User: I have a nanobody and a target, the STAS/SEC14 domain-containing protein from Bacteroidota, and I want to learn what makes the binder better.
The target sequence is MDRYKILWKNEHIGRLTKIIPDMSYLEGTWEPNSTDLAQKFTDLISNFDTKSVMLNPIKGIRAILEDQNSYQTHISVISLGVNNELLVKKIIEESAIEWLLKNVPEE
The starting nanobody is QVQLQESGGGLVQAGGSLRLSCAASEHLDGVRSVGWFRQAPGKEREFVAAITWDGSSTYYADSVKGRFTISRDNAKRTQYLQMSSLKPEDTAVYYCAASFFRRRTVDSRNYAYWGQGTQVTVSS
How does the starting design sit?

Model: Most of the contact comes from CDR3, with help from CDR1. Residues are numbered sequentially along each chain. Phe101 reaches the target's Glu27, Ser79, Gly81, Glu85 and Leu87, while Phe100 rests on a helix at Thr50, Lys51 and Met54. Arg103 uses its side chain to hydrogen-bond the backbone of Lys18 and its own backbone to bond Glu27, beside Ile20 and Gly28. Arg102 lies against Asp22 and also makes a backbone hydrogen bond to Glu27. Asn110 hydrogen-bonds Glu85 and the backbone of Val82, where Asp107 and Arg109 also pack. Tyr113 covers Lys51. From CDR1, Arg32 forms a salt bridge with Asp22 and touches Tyr25, and Asp29 meets Leu55. All of this, structures and outcomes alike, is computed; nothing has been measured.

User: Trial 1 changes one CDR3 residue, Asn110Tyr. Does it weaken binding?

Model: Yes, the prediction is weaker binding, so the starting design remains the best design so far. Asn110 holds the backbone of Val82 and also Glu85 through hydrogen bonds. The model gives no dependable placement for Tyr110. A likely reason is that tyrosine lacks the small side-chain amide that asparagine offers here.

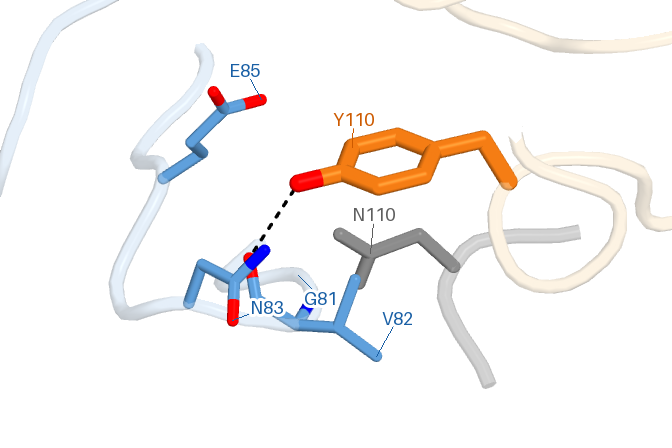
Close-up of Asn110Tyr, with the old side chain in gray, the new one in orange and the target's Gly81, Val82, Asn83 and Glu85 in blue. Here and below, any dashes link polar atoms that lie close in one sampled model; the text goes by what most predictions agree on, which may be fewer bonds.

User: Trial 2 combines Arg32Met in CDR1 with Phe101Asn, Asn110Trp and Ala112Glu in CDR3. Any binding penalty?

Model: Yes, a penalty is predicted, and the set is dropped. Arg32 pairs with Asp22, Phe101 covers a broad patch from Glu27 to Leu87, Asn110 bonds at Val82 and Glu85, and Ala112 only grazes Lys51. None of the replacements is placed reliably. Methionine cannot keep a salt bridge, and asparagine is smaller and more polar than phenylalanine. Either could contribute, but the four mutations cannot be separated.

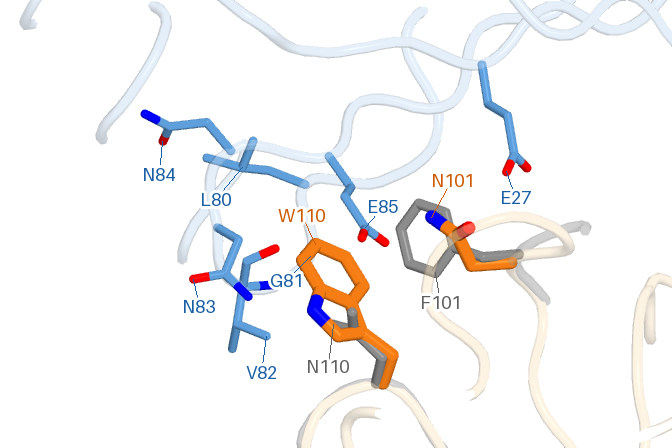
Close-up of Phe101Asn and Asn110Trp, the variant laid onto the earlier design's pose, with the target's Glu27, Leu80, Gly81, Val82, Asn83, Asn84 and Glu85.

User: Trial 3 returns to position 110 with Asn110Gln alone. Real talk, is that bad news for binding?

Model: It's neutral news: predicted binding stays about the same, and the mutation is not carried forward. Gln110 keeps the side-chain hydrogen bond to the backbone of Val82 and packs on that residue, but gives up the bond to Glu85. Glutamine has the same amide group as asparagine, which probably explains why it is tolerated.

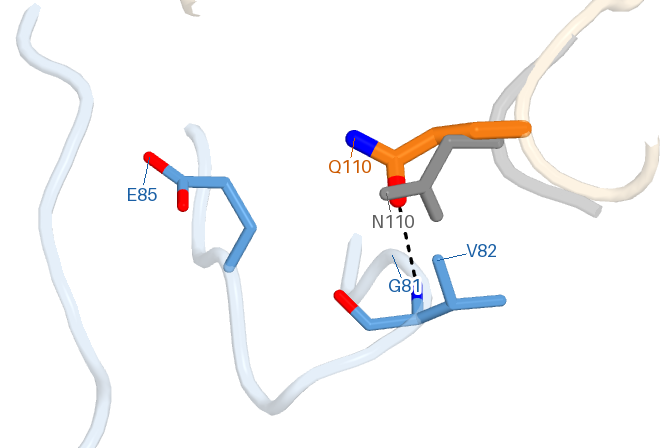
Close-up of Asn110Gln, with the target's Gly81, Val82 and Glu85.

User: Trial 4 is Arg102Ile, again in CDR3. If this variant were made, would it lose grip on the target?

Model: No, its predicted grip stays about the same, so the best design so far is unchanged. Arg102 packs on Asp22; Ile102 packs on Ile20 instead, a greasy side chain against a greasy neighbor. The hydrogen bond to Glu27 survives, as it comes from the binder's backbone. That may be why the side chain can change so much at little cost.

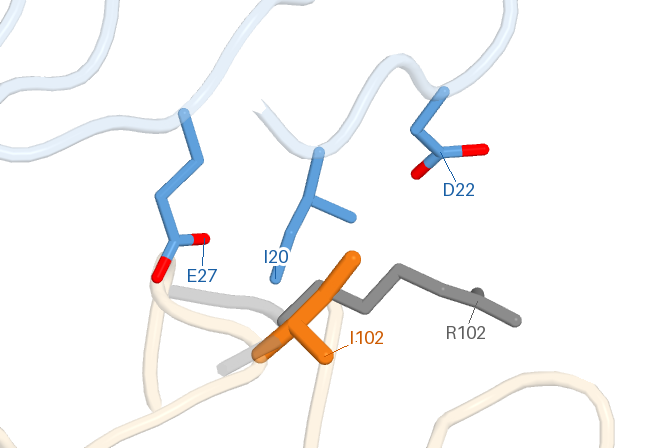
Close-up of Arg102Ile, with the target's Ile20, Asp22 and Glu27.

User: Trial 5 brings together Arg32Tyr, Phe100Leu, Arg109Tyr and Tyr113Phe. Briefly: the set and binding?

Model: Predicted to impair it; the set is not kept. Before the change, Arg32 pairs with Asp22, Phe100 sits on Thr50, Lys51 and Met54, Arg109 lies on Val82, and Tyr113 on Lys51. Afterward, the model is unsure where any of the four new side chains goes. Losing the positive charge opposite Asp22 is a plausible part of the cost, though no single mutation can be blamed.

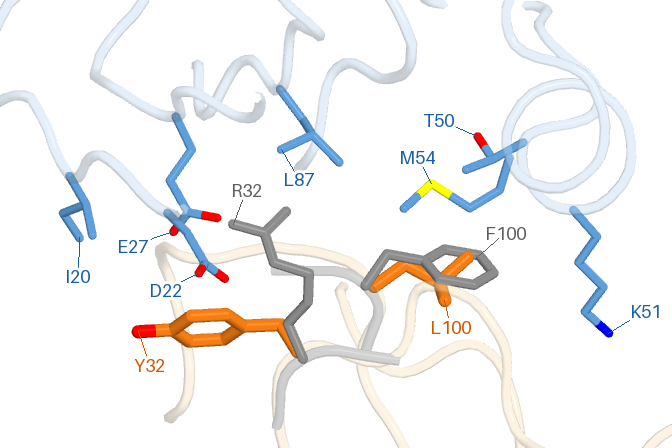
Close-up of Phe100Leu and Arg32Tyr, the variant laid onto the earlier design's pose, with the target's Ile20, Asp22, Glu27, Thr50, Lys51, Met54 and Leu87.

User: Trial 6 pairs Asp29Gln in CDR1 with Phe101His in CDR3. Would you expect it to destabilise the binder–target complex?

Model: Yes, the complex is predicted to be less stable, and the pair is discarded. Asp29 has one contact, Leu55, whereas Phe101 touches five target residues. Neither new side chain gets a trustworthy position. Histidine is more polar than phenylalanine, which may suit the patch around Gly81 and Leu87 poorly, but Asp29Gln could share the blame.

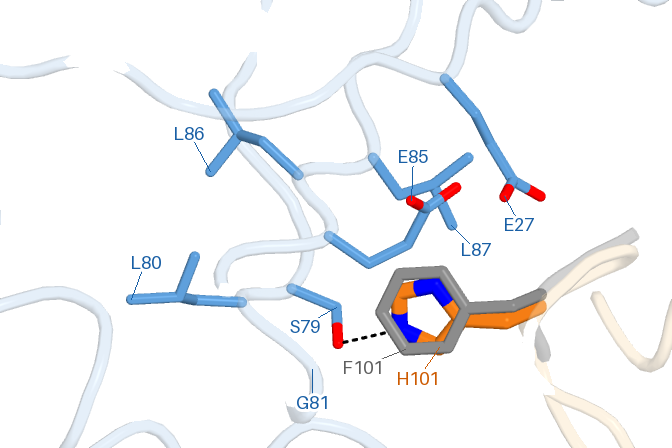
Close-up of Phe101His, with the target's Glu27, Ser79, Leu80, Gly81, Glu85, Leu86 and Leu87.

User: Trial 7 keeps an aromatic ring at that position: Phe101Trp, along with Arg109Ile. Does this weaken binding?

Model: Yes, weaker binding is predicted, and the best design so far stands. Phe101 loses its well-defined packing and Arg109 its contact with Val82, with no clear placement for either replacement. Tryptophan is larger than phenylalanine and may not fit the same space. Since Arg109 changes too, that remains a suspicion.

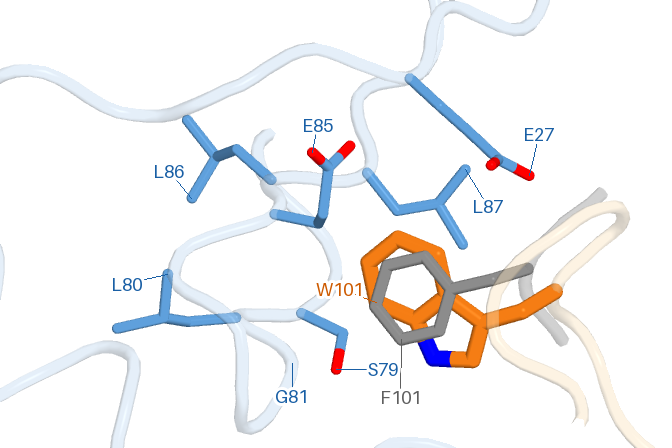
Close-up of Phe101Trp, with the target's Glu27, Ser79, Leu80, Gly81, Glu85, Leu86 and Leu87.

User: Trial 8 groups Arg32Tyr, Phe100Leu, Phe101Tyr and Arg103Thr. Any binding penalty from those?

Model: Yes, the prediction is a penalty, so none is carried forward. The set touches the salt bridge to Asp22, both phenylalanine contacts, and Arg103, whose side chain bonds the backbone of Lys18. The new side chains have no settled positions in the model. Two positive charges disappear beside a target surface that includes Asp22 and Glu85, which may hurt, but the shares are unknown.

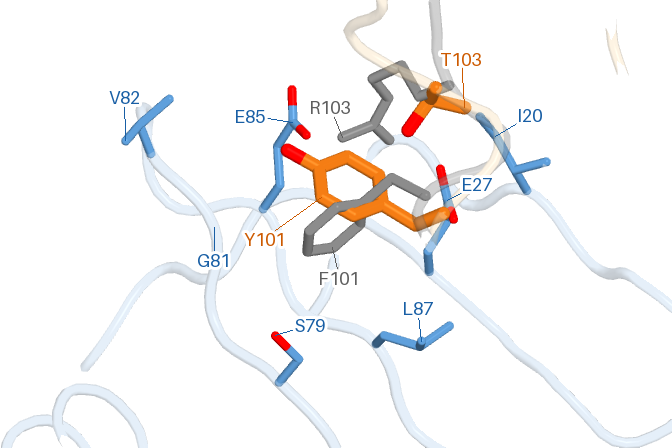
Close-up of Phe101Tyr and Arg103Thr, the variant laid onto the earlier design's pose, with the target's Ile20, Glu27, Ser79, Gly81, Val82, Glu85 and Leu87.

User: Trial 9 changes four CDR3 residues: Phe100Asn, Phe101Val, Arg103Ile and Tyr113Thr. Real talk, is it bad news for binding?

Model: Yes, predicted binding suffers, and the set is rejected. Phe100 and Tyr113 both work near Lys51, Phe101 fills its patch, and Arg103 bridges Lys18 and Glu27. All four replacements are left without a convincing position. Three aromatic rings go at once, a likely loss of packing surface, though the trial cannot say which mutation matters most.

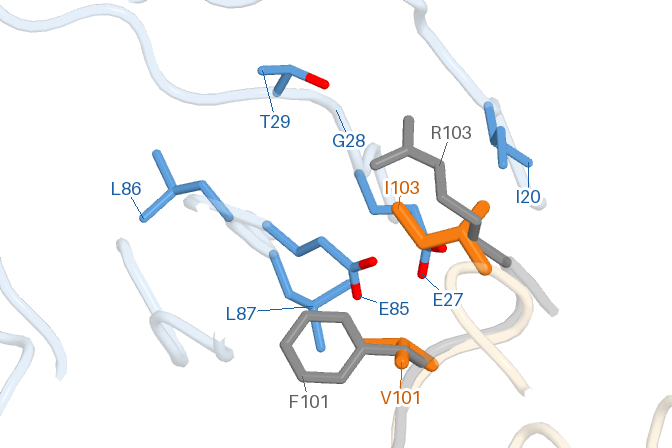
Close-up of Arg103Ile and Phe101Val, the variant laid onto the earlier design's pose, with the target's Ile20, Glu27, Gly28, Thr29, Glu85, Leu86 and Leu87.

User: Trial 10 is a single mutation, Arg104Gly, next door in CDR3. If this variant were made, would it lose grip on the target?

Model: No, its grip is predicted to tighten, and it becomes the best design so far. Neither Arg104 nor Gly104 has a lasting contact with the target. The one gain listed is elsewhere: Phe101 now also packs on Leu80. That is a thin explanation, so the cause stays open.

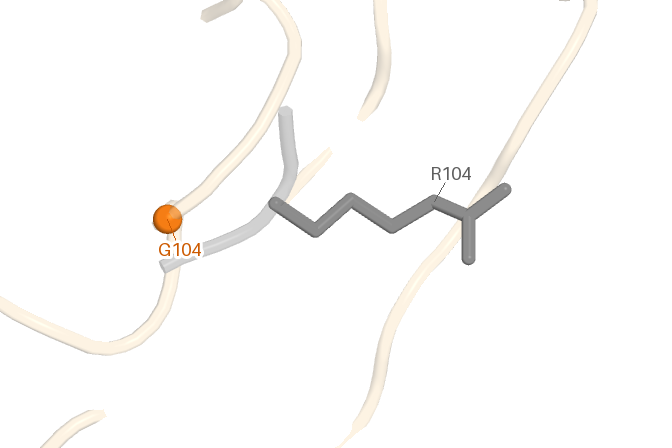
Close-up of Arg104Gly, the old binder laid onto the new pose, with no target residue close enough to be drawn.

User: Trial 11 builds on that with Phe100His, Arg103Lys, Ala112Lys and Tyr113Trp. Briefly: these and binding?

Model: Predicted to impair it, by a large margin, so the Arg104Gly design stays in front. There, Arg103 also forms a salt bridge with Glu85, and the backbone of Ala112 hydrogen-bonds Lys51, near Phe100 and Tyr113. None of the new side chains can be placed with confidence. Lys112 brings a positive charge toward the target's own Lys51, a plausible source of repulsion, but only one change among four.

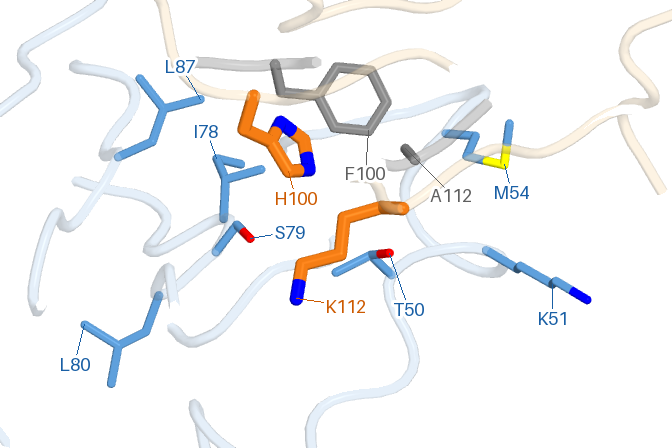
Close-up of Phe100His and Ala112Lys, with the target's Thr50, Lys51, Met54, Ile78, Ser79, Leu80 and Leu87.

User: Trial 12 tries Phe101Leu with Tyr113Phe. Would you expect it to destabilise the complex?

Model: Yes, lower stability is predicted, and the pair is left out. This time the contacts are readable. Phe101 packs on Glu27, Ser79, Leu80, Gly81, Glu85, Leu86 and Leu87; Leu101 keeps only Glu27 and Glu85. Phe113 still covers Lys51, as Tyr113 does. The smaller, non-aromatic leucine probably fills the patch less well, though a part for Tyr113Phe cannot be excluded.

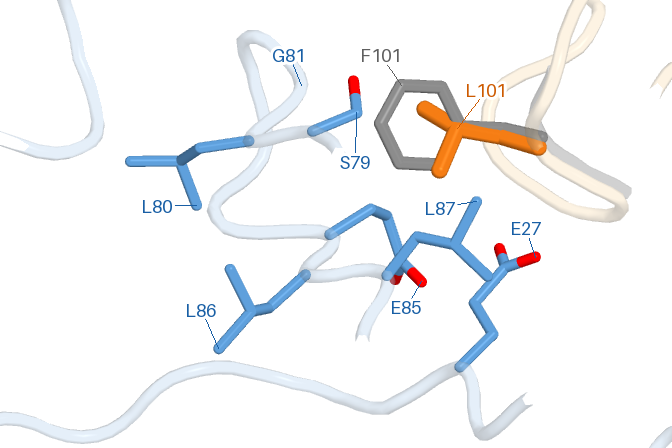
Close-up of Phe101Leu, with the target's Glu27, Ser79, Leu80, Gly81, Glu85, Leu86 and Leu87.

User: Trial 13 pairs Asp29Phe in CDR1 with Arg109Gly in CDR3. Does it weaken binding?

Model: No, it is predicted to strengthen it, and both mutations join the best design so far. Asp29 makes only marginal contact with Met54 and Leu55, while Phe29 packs on both. Gly109 nearly gives up Val82, but Asp107 gains a hydrogen bond to Asn83. A greasy ring against Met54 and Leu55 makes chemical sense, yet the two mutations arrive together and the credit cannot be divided.

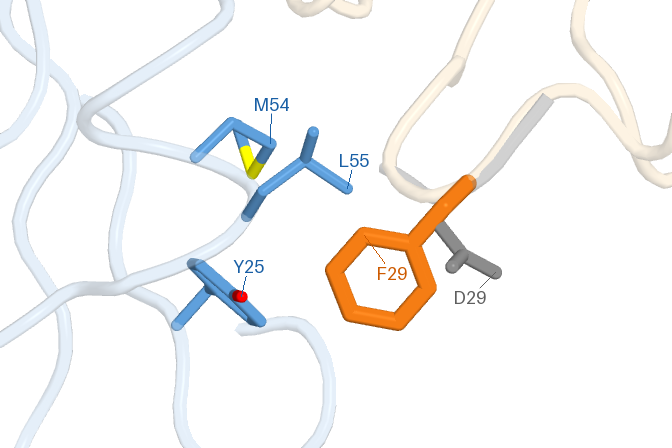
Close-up of Asp29Phe, with the target's Tyr25, Met54 and Leu55.

User: Trial 14 adds Gly30Met in CDR1 and Asp107Ser in CDR3. Any binding penalty?

Model: None predicted, and no bonus either, so the pair is not adopted. Met30 packs on Tyr25 and Met54, where Gly30 barely reaches Met54. Against that, Ser107 loses the hydrogen bond to Asn83 and most of its contact with Val82, Arg32 leaves Tyr25, and Phe101 leaves Leu87. The gains and losses may roughly cancel.

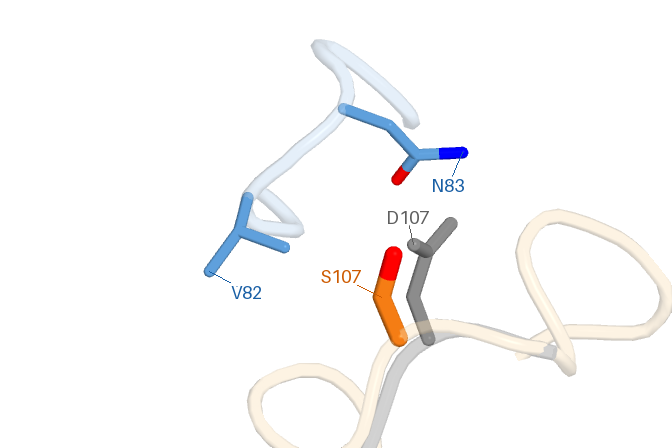
Close-up of Asp107Ser, with the target's Val82 and Asn83.

User: Trial 15 takes Leu28Ile and Ser33Thr in CDR1 with Phe100Tyr and Asp107Lys in CDR3. Real talk, is that bad news for binding?

Model: No, good news: predicted binding rises, and all four mutations are carried forward. Tyr100 stays on Thr50 and Met54 but leaves Lys51. Lys107 still packs on Val82 without the bond to Asn83, and Arg32 newly touches Leu87. Positions 28 and 33 have no steady target contact before or after. These small shifts don't really explain the gain, and no one mutation can claim it.

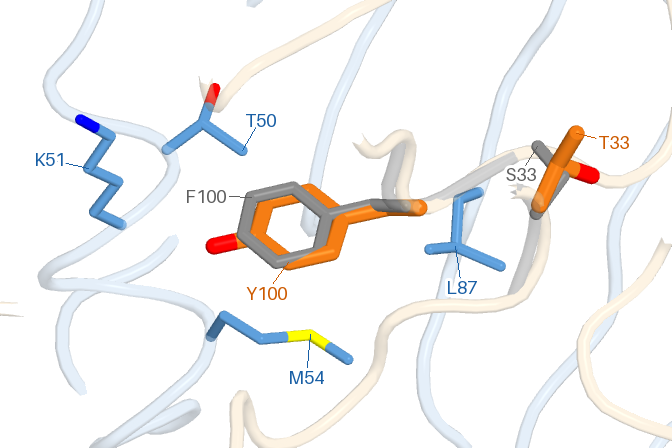
Close-up of Phe100Tyr and Ser33Thr, with the target's Thr50, Lys51, Met54 and Leu87.

User: Trial 16 combines Phe29Leu, Gly30Ser, Tyr100Leu and Ala112Gly. If this variant were made, would it lose grip on the target?

Model: Yes, its grip is predicted to loosen greatly, so the best design so far holds. Leu29 makes only marginal contacts where Phe29 packs on Met54 and Leu55, and Gly112 loses the backbone hydrogen bond to Lys51. Yet Ser30 gains hydrogen bonds to Tyr25 and Met54, Leu100 adds Ile78 and Leu87, and Arg102 forms a salt bridge with Asp22. Losing two aromatic rings may matter, but the contacts alone do not account for so large a drop.

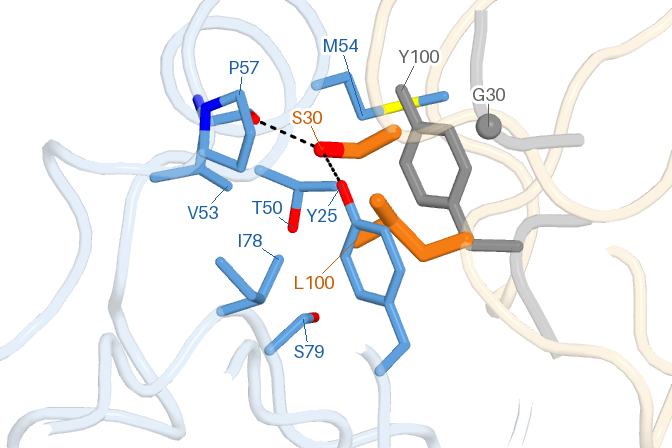
Close-up of Tyr100Leu and Gly30Ser, with the target's Tyr25, Thr50, Val53, Met54, Pro57, Ile78 and Ser79.

User: Trial 17 is Tyr100Val, Arg103Leu, Thr105Phe and Lys107Gly, all in CDR3. Briefly: the set and binding?

Model: Predicted to impair it severely; nothing is kept. Arg103 has the most to lose: its salt bridge with Glu85 and its side-chain bond to the backbone of Lys18. Tyr100 gives up Thr50 and Met54, Lys107 gives up Val82, and Thr105 has no steady contact to begin with. The model cannot position the replacements reliably. Uncharged leucine cannot pair with Glu85, a likely factor among four.

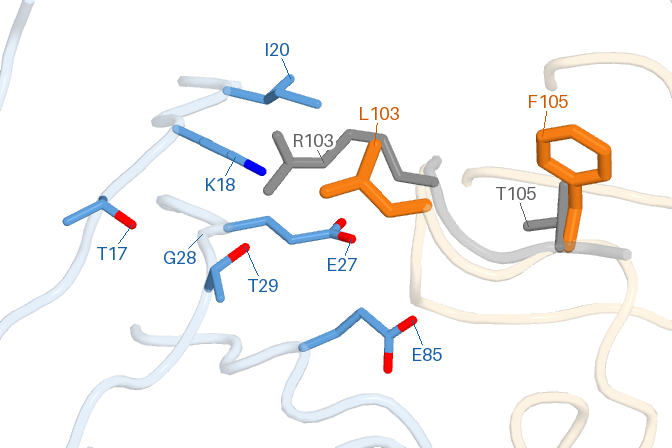
Close-up of Arg103Leu and Thr105Phe, with the target's Thr17, Lys18, Ile20, Glu27, Gly28, Thr29 and Glu85.

User: Trial 18 is Gly30Ala, Phe101Leu, Arg102Leu and Tyr113Phe. Would you expect it to destabilise the complex?

Model: Yes, strongly so by prediction, and the set is turned down. Phe101 has the widest contact of the four, from Glu27 to Leu87; Arg102 packs on Ile20 and bonds Glu27 through its backbone, Tyr113 covers Lys51, and Gly30 only brushes Met54. No replacement has a firm position. The smaller leucine at 101 is again a reasonable suspect, but not an isolated one.

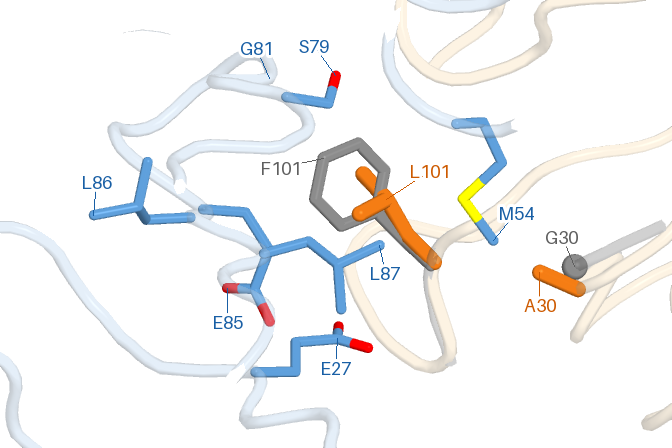
Close-up of Phe101Leu and Gly30Ala, the variant laid onto the earlier design's pose, with the target's Glu27, Met54, Ser79, Gly81, Glu85, Leu86 and Leu87.

User: So which design finishes on top?

Model: The one from trial 15. It carries Leu28Ile, Asp29Phe, Ser33Thr, Phe100Tyr, Arg104Gly, Asp107Lys and Arg109Gly, and is predicted to bind far better than the start, with moderate confidence in its modelled interface.
The final sequence is QVQLQESGGGLVQAGGSLRLSCAASEHIFGVRTVGWFRQAPGKEREFVAAITWDGSSTYYADSVKGRFTISRDNAKRTQYLQMSSLKPEDTAVYYCAASYFRRGTVKSGNYAYWGQGTQVTVSS

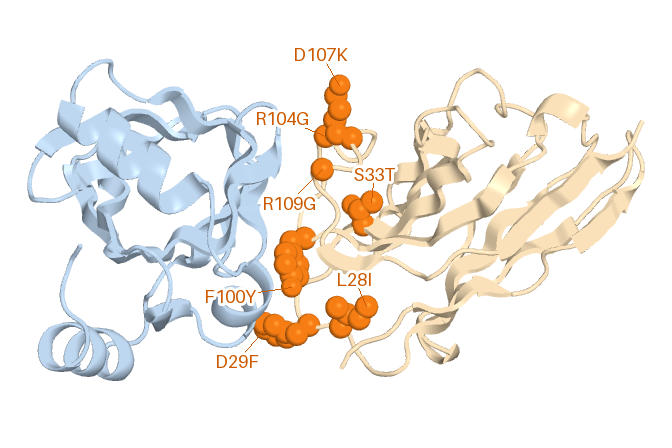
The whole final complex, with the target in pale blue, the binder in pale orange and the side chains that differ from the start as orange spheres.

User: What does this target want from a binder?

Model: The predictions favor phenylalanine at 101, over the patch from Glu27 to Leu87. Every set replacing it, whether with a smaller, more polar or larger side chain, does worse, though always alongside other mutations. They also favor arginine at 103, facing Glu85 and Lys18, and at 32, facing Asp22; sets that change either one lose, again without isolating it.

Near the helix, an aromatic side chain looks best at 100, where phenylalanine and tyrosine both appear in leading designs, and phenylalanine at 29 comes in with a winning pair. Tyrosine at 113 and alanine at 112 are safest left alone, since every set altering them fails; added charge near Lys51 deserves particular caution.

Position 110 wants a side-chain amide: glutamine alone is tolerated, tyrosine alone is not. Position 102 is more forgiving, as isoleucine alone changes little, perhaps because the bond to Glu27 comes from the backbone. Glycine at 104 helps by itself, for reasons the contacts leave unclear. Position 107 accepts aspartate or lysine, and serine in a neutral pair.

What to avoid, then, is trimming or swapping Phe101, removing the arginine charges that face Asp22 and Glu85, and judging a design by its number of contacts: trial 16 gains several and is still predicted to be far worse.